# Editing a minibinder against a bacterial plasmid maintenance system killer protein

Target, the plasmid maintenance system killer protein: MPQKYKDKRTAKFAAGDRVKKFQAFERQAYKRLEILEAAPNKESLIALPSNHFEALSGDRKGQYSIRINDKWRICFEWTETENRPFNIEIVDYH

Starting minibinder, 67 residues: NESDDDLSDEEFREKYRETKPLREKLHREKDRLLRRLREEGGELSDEEKRRIRRIIDEIQELILSLV

Predicted complex (target, then binder):
């Protein structure tokens, strides 16, 4: 069973706990995380322009991302059988 | 939502935690309806499928309004 959150920091944040590294953008991150988790399918994520949806390559091939702000993204994988994100991670993209 | 601009960061996190049980319940209902479309879709009329999809959209909007 793949885990929902890829790392402890993202899992702690998703539980509603303070995460110092995410403090400056936590509202944007919470809203984007809920958009990701509420999505009925991957196509709805692609269709929302503010997501700036990307299929990733290189070391992250097989992952996707949606935008929190200019520097931070949510990276994730997608299970087609259940139409759900997994291995969700908030990452510094620059 | 419109009230977010008036909240401190601590108040925002408290609202996020306080609304989490309701958001989880709404996620479960959304997932139940999605499963129904996937598993029973061949037995549903086009009108019934459209109605279910509209309800899913409304649930999604409710979830997002709580954040």
């Amino acid at each position: 069973m793949p885990q929902k959150y890829k790392d402890k920091r993202t899992a702690k944040f998703a539980a509603g706990d303070r995460v110092k590294k995410f403090q400056a953008f936590e509202r944007q991150a919470y809203k984007r995380l809920e958009i990701l988790e509420a999505a009925p399918n991957k196509e709805s994520l692609i269709a929302l322009p503010s997501n700036h949806f990307e299929a990733l390559s290189g070391d992250r091939k097989g992952q996707y991302s949606i935008r929190i702000n200019d520097k931070w993204r949510i990276c994730f994988e997608w299970t087609e059988t259940e139409n759900r994100p997994f291995n969700i991670e908030i990452v510094d993209y620059h | 939502n419109e009230s977010d601009d008036d909240l401190s960061d601590e108040e925002f996190r408290e609202k996020y935690r306080e609304t989490k049980p309701l958001r989880e319940k709404l996620h479960r209902e959304k997932d139940r309806l999605l499963r129904r479309l996937r598993e029973e879709g061949g037995e549903l009329s086009d009108e019934e499928k459209r109605r279910i999809r509209r309800i899913i959209d409304e649930i999604q909007e409710l979830i997002l309004s709580l954040v």

The site centered on a helical stretch of the target from E26 to A38, with basic R27 and K31 around Y30 and acidic E34 and E37 further along. Target loops contributed G16, R18, P40 and R84. The binder laid its second helix across this surface, supported by its N-terminal segment and the end of its third helix.

All structures and effects on binding here were a prediction model's estimates, plausible perhaps but never measured. Each variant was built on and compared with the baseline, the best design up to that point. Residues below belong to the binder unless labeled as the target's.

## 1. D9N+F12I+L34F

D9 formed a salt bridge with target R27, F12 lay against target R27, Y30 and K31, and L34 touched target P40. Predicted affinity fell sharply, and no reliable binding pose emerged. Losing a charge pair and an aromatic ring together may have unseated the binder.

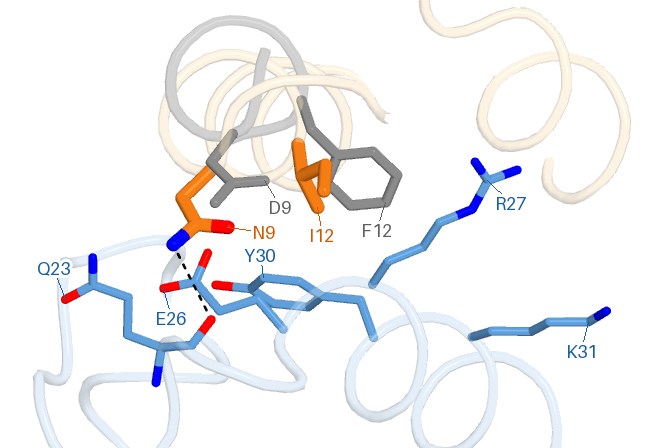
F12I and D9N near target E26, R27, Y30 and K31, with old side chains gray, new ones orange and target residues blue. In every panel, a dashed line is a polar contact in that particular model; the text goes by what most predictions agree on, which may be fewer bonds.

## 2. R23H

R23 made a salt bridge with target E34. The calculation disfavored histidine here. H23 rested against target E37 and A38 instead, and H27 lost its hydrogen bond to target E34. Arginine's reach and guanidinium group probably suited that carboxylate better.

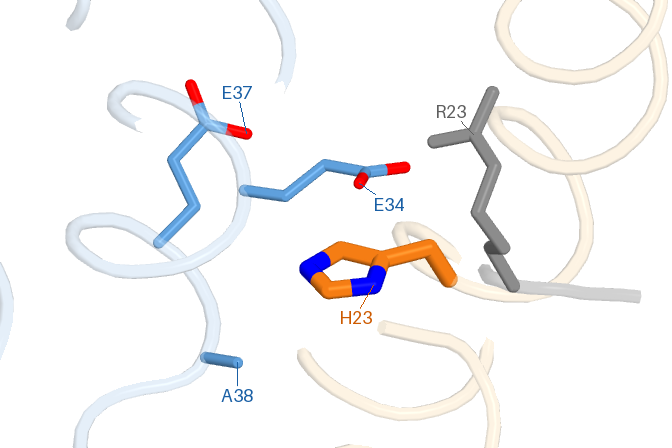
R23H beside target E34, E37 and A38.

## 3. D4F+Y16Q+D31L

D4 and D31 paired with target K31 and R84, respectively, while Y16 covered target G16 and Y30. This variant was strongly disfavored and could not be placed with confidence. Removing salt bridges at both ends of the interface may have contributed.

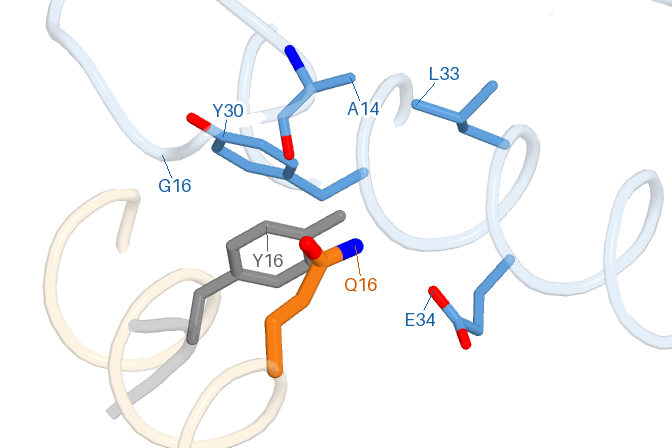
Y16Q laid onto the earlier design's pose, near target G16, Y30 and E34.

## 4. F12N+D31E+V67L

F12 and V67 both contacted target Y30 and K31, and D31 paired with target R84. Predicted affinity dropped steeply, leaving the pose uncertain. Exchanging the F12 ring for a small polar amide was the most drastic edit and a plausible cause, though it was not isolated.

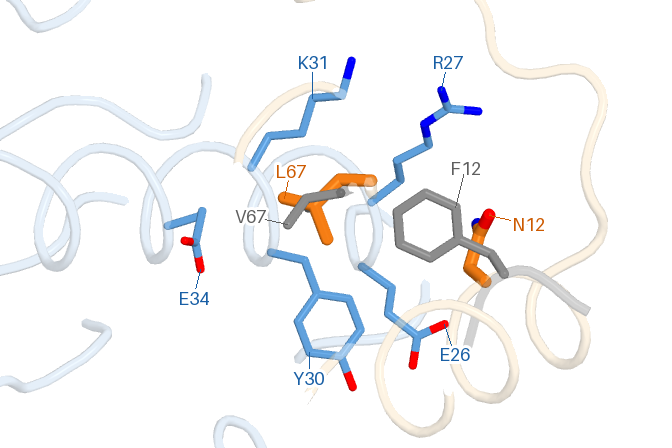
V67L and F12N around target R27, Y30, K31 and E34.

## 5. S8Q+D9N+Y16F

S8 held target R27 through a backbone hydrogen bond and D9 through a salt bridge, while Y16 lay on target G16 and Y30. The calculation strongly disfavored the combination. F16 kept the ring's contacts, but Q8 only grazed target R27, N9 lost the bridge, and L7 lost its backbone bond. The loosened hold on target R27 was a likely explanation.

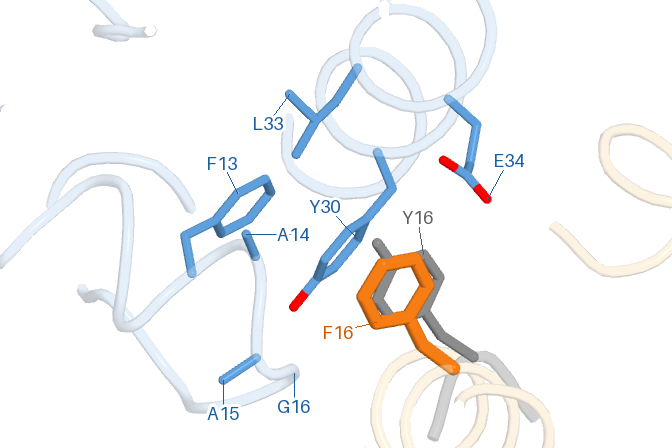
Y16F among target A14, G16, Y30 and E34.

## 6. H27K

H27 hydrogen-bonded to target E34 and touched target E37 and A38. Predicted affinity rose greatly, and H27K entered the baseline. K27 formed salt bridges with both target E34 and E37. A flexible, positively charged side chain probably matched this acidic pair better than a mostly neutral histidine.

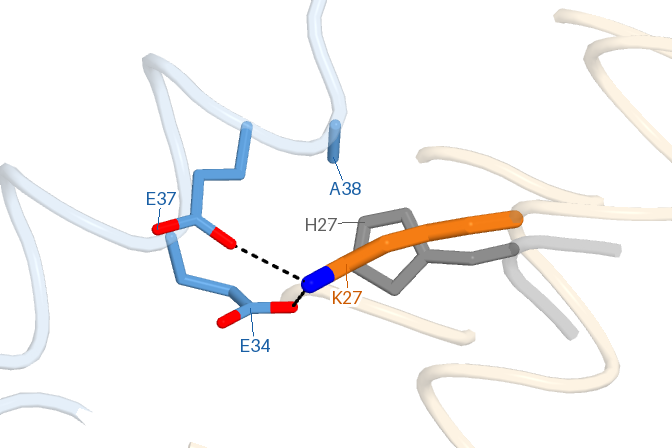
H27K beside target E34, E37 and A38.

## 7. R13Y+R23N+E24N

R13 paired with target E26 and R23 with target E34, whereas E24 sat near the like charge of target E37. Predicted affinity fell far below the new baseline. No dependable pose remained, perhaps because losing both arginines outweighed any relief from repulsion.

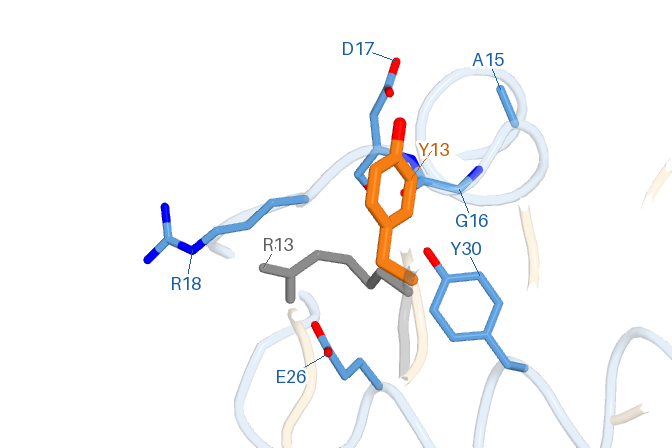
R13Y laid onto the earlier design's pose, near target R18, E26 and Y30.

## 8. D4E

D4 had a backbone hydrogen bond with target R27 and a salt bridge with target K31. Predicted affinity was essentially unchanged, and the edit was not kept. E4 made both interactions, suggesting room for a longer acid.

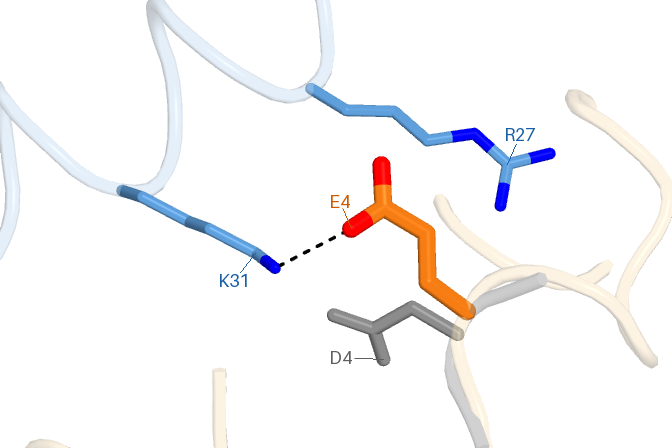
D4E beside target R27 and K31.

## 9. R23K

R23 lay against target E34 and formed a salt bridge with it. Lysine was strongly disfavored by the calculation. K23 nevertheless kept both interactions, while V67 lost contact with target Y30 and Y16 gained a bond to the backbone of target A14. The contacts did not explain so large a fall, though arginine's shape may have mattered.

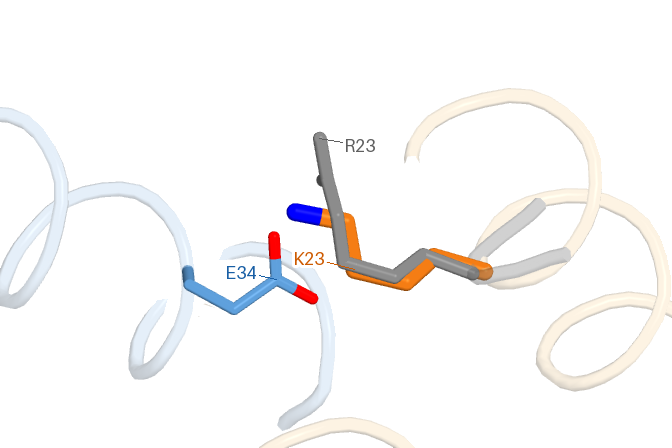
R23K beside target E34.

## 10. D9Q

D9 paired with target R27 but also sat close to the negative target E26. Predicted affinity held level, and the baseline stayed. Q9 rested on target E26 and hydrogen-bonded to target Q23, including its backbone, which possibly made up for the lost salt bridge.

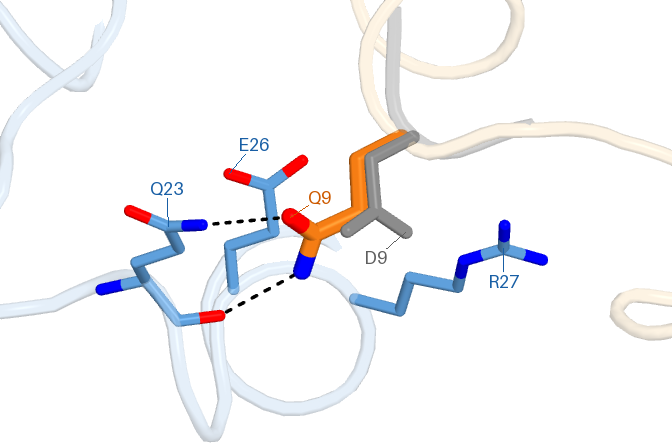
D9Q among target Q23, E26 and R27.

## 11. L34E+E39N+L64D

L34 touched target P40, L64 lay against target E34 and I35, and E39 had no steady partner. A large fall in predicted affinity followed. E34 of the binder made no lasting contact, and D64 only brushed target A38. Replacing leucines with acids probably cost nonpolar packing beside an already acidic surface.

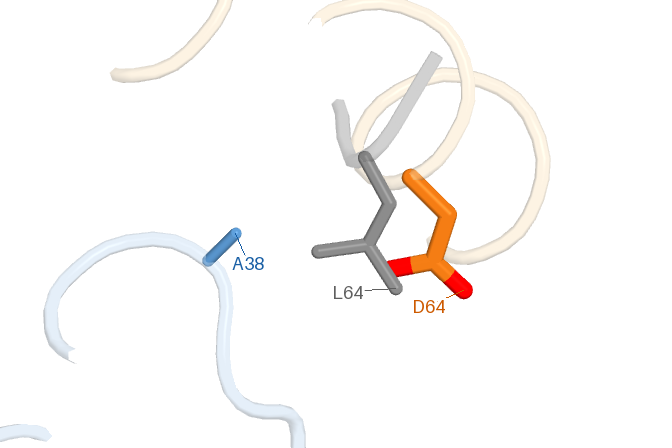
L64D near target A38, with the old binder laid onto the new pose.

## 12. K27Q+L34E+E61K

K27 bridged target E34 and E37, L34 touched target P40, and E61 made no steady contact. The variant was disfavored. The new glutamate still reached target P40, but Q27 only skimmed the surface, pointing to the lost salt bridges as a likely cost.

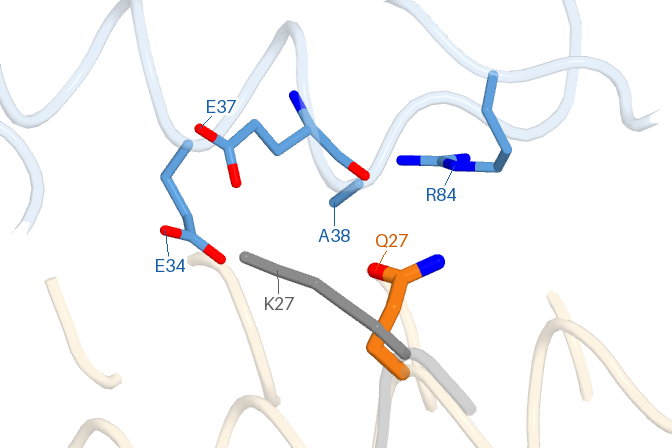
K27Q near target E34, E37, A38 and R84.

## 13. Y16V+L34Y+R38H

Y16 covered target G16 and Y30, L34 met target P40, and R38 had no regular partner in this baseline. The calculation showed no clear preference, so the edits were dropped. V16 still touched target Y30, Y34 met target N83, and E24 gained a salt bridge with target K4. Gains may have balanced losses.

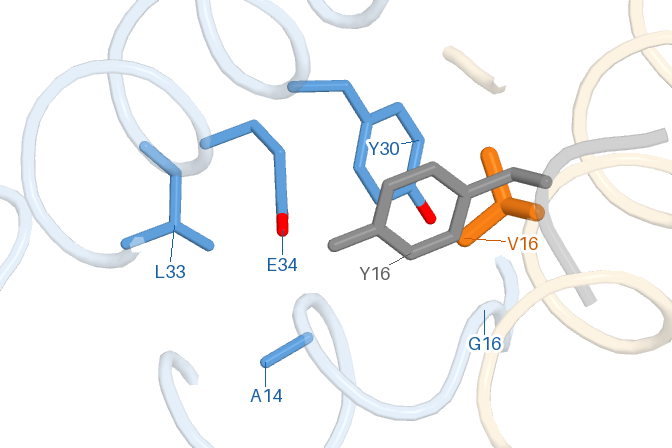
Y16V near target G16, Y30 and E34.

## 14. S3E+S8T+D57E

S8 had a backbone hydrogen bond with target R27, while S3 and D57 lacked steady contacts. Predicted affinity rose, and all three edits joined H27K in the baseline. T8 kept the bond, and E3 and E57 found no partners. Elsewhere, Y16 gained a hydrogen bond to target E34, and E24 paired with target K4 while also nearing target E34. A subtle repositioning may have helped, but no single edit could be credited.

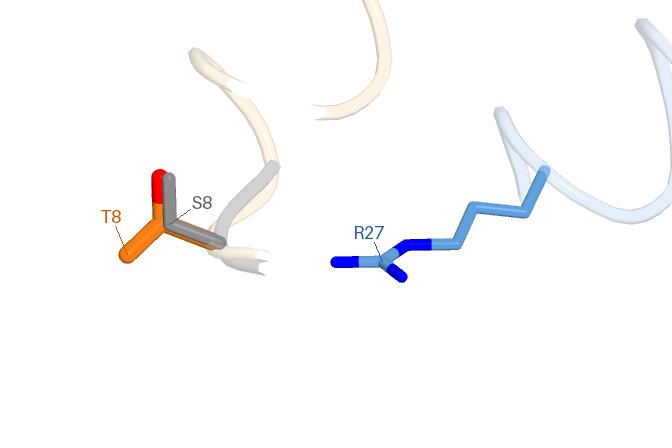
S8T beside target R27.

## 15. T8S+K27Q+L64D

T8 held target R27, K27 bridged target E34 and E37, and L64 rested on target E34 and I35. Predicted affinity fell sharply. S8 retained the backbone bond, but the pose shifted: Q27 bonded to target R84 and the backbone of target E37, and D64 scarcely reached target A38. Lost charge pairing and packing probably added together.

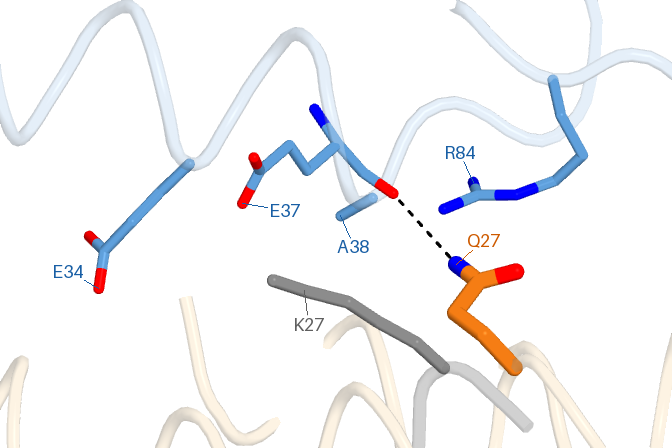
K27Q among target E34, E37, A38 and R84.

## 16. T19K+K30R+L64I

T19 had no steady contact, K30 touched target A38, and L64 met target E34 and I35. Predicted affinity hardly moved, and the baseline was retained. R30 hydrogen-bonded to the backbone of target E37, A38 and A39, and I64 lay against target K31 and I35. Loss of the bridge from E24 to target K4 may have offset the new bonds.

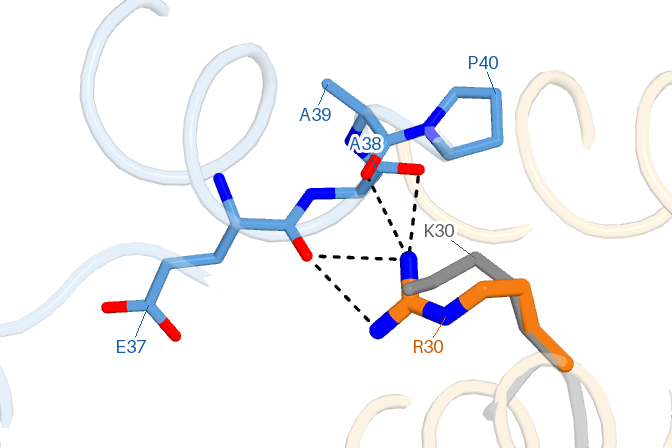
K30R beside target E37, A38, A39 and P40.

## 17. Q60V

Q60 rested against target A38. The calculation strongly disfavored valine. V60 had no lasting target contact, and Y16 lost its hydrogen bond to target E34. Valine was probably too short to reach, and its branched side chain is generally less suited to a helix.

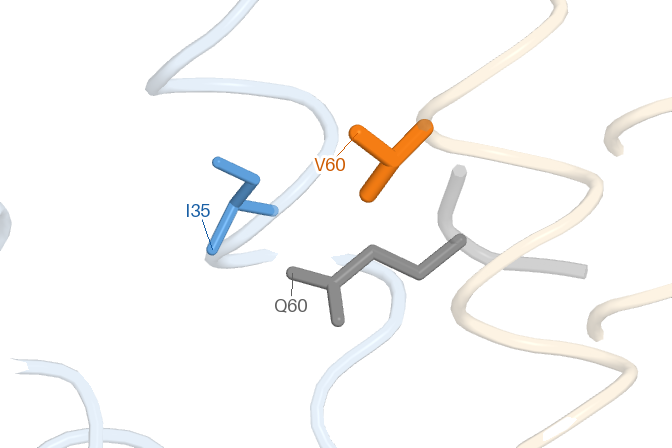
Q60V near target I35, with the old binder laid onto the new pose.

## 18. D9V+R23Y+R38S

D9 paired with target R27 and R23 with target E34, and R38 now bonded to the backbone of target T81. Predicted affinity fell steeply, with no trustworthy pose. The single edits at position 23 made loss of that arginine a likely contributor.

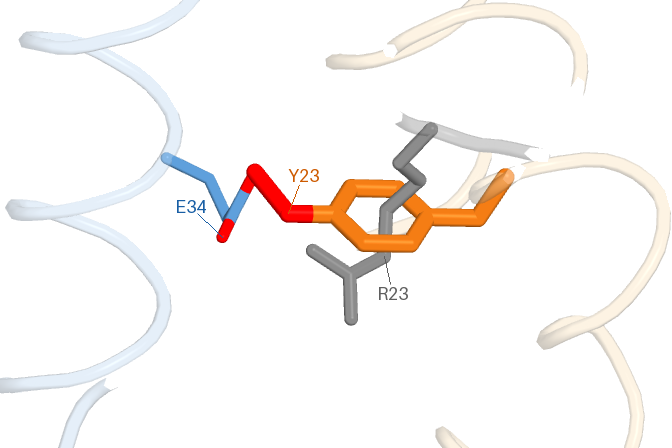
R23Y beside target E34.

## 19. L64I

L64 lay against target E34 and I35. Isoleucine was neither favored nor disfavored and was not carried forward. I64 kept both contacts, suggesting that either nonpolar shape fitted.

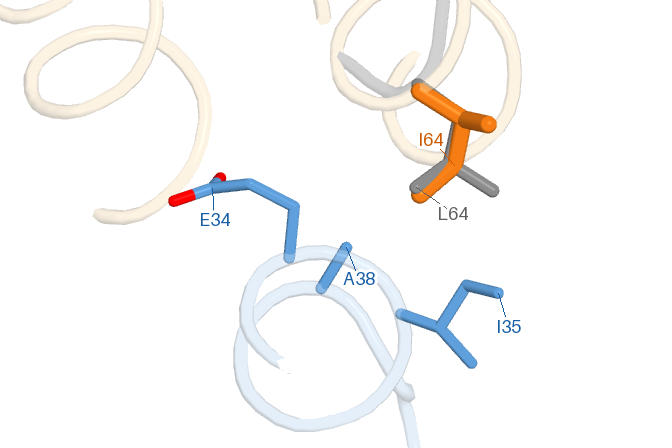
L64I near target E34, I35 and A38.

## The final design and what the target wanted

The best design was variant 14, carrying S3E+S8T+H27K+D57E. Its interface was confidently modelled, and its predicted affinity stood far above that of the start.

Final sequence: NEEDDDLTDEEFREKYRETKPLREKLKREKDRLLRRLREEGGELSDEEKRRIRRIIEEIQELILSLV

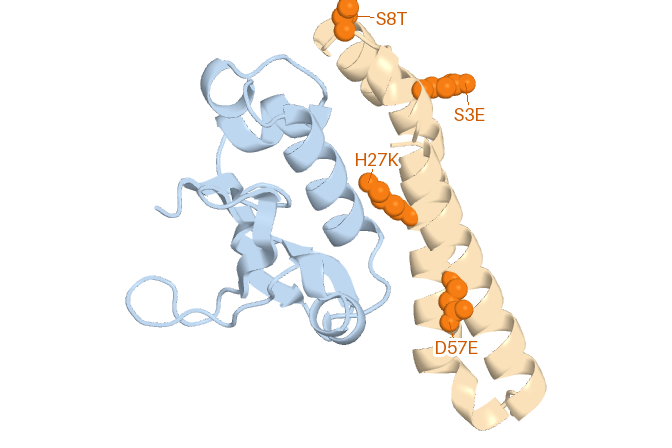
The final complex, with the target pale blue, the binder pale orange and side chains that differ from the start as orange spheres.

The predictions favored positive side chains facing target E34 and E37: lysine at binder position 27 and specifically arginine at 23, where both histidine and lysine were disfavored. Beside them, the third helix did best with glutamine rather than valine at 60, reaching target A38, and leucine or isoleucine at 64, against target I35.

Around target R27, Y30 and K31, favored designs kept an acid at 4, backbone hydrogen bonds at 7 and 8, and ring packing from F12 and Y16. Position 9 accepted aspartate or glutamine, and 16 tolerated valine in one combination. Salt bridges from R13 to target E26 and from D31 to target R84 also persisted, although these residues, like F12, were only edited alongside others.

The calculation argued against combinations that removed the F12 ring, neutralized K27, put an acid at 64 or stripped several salt bridges at once.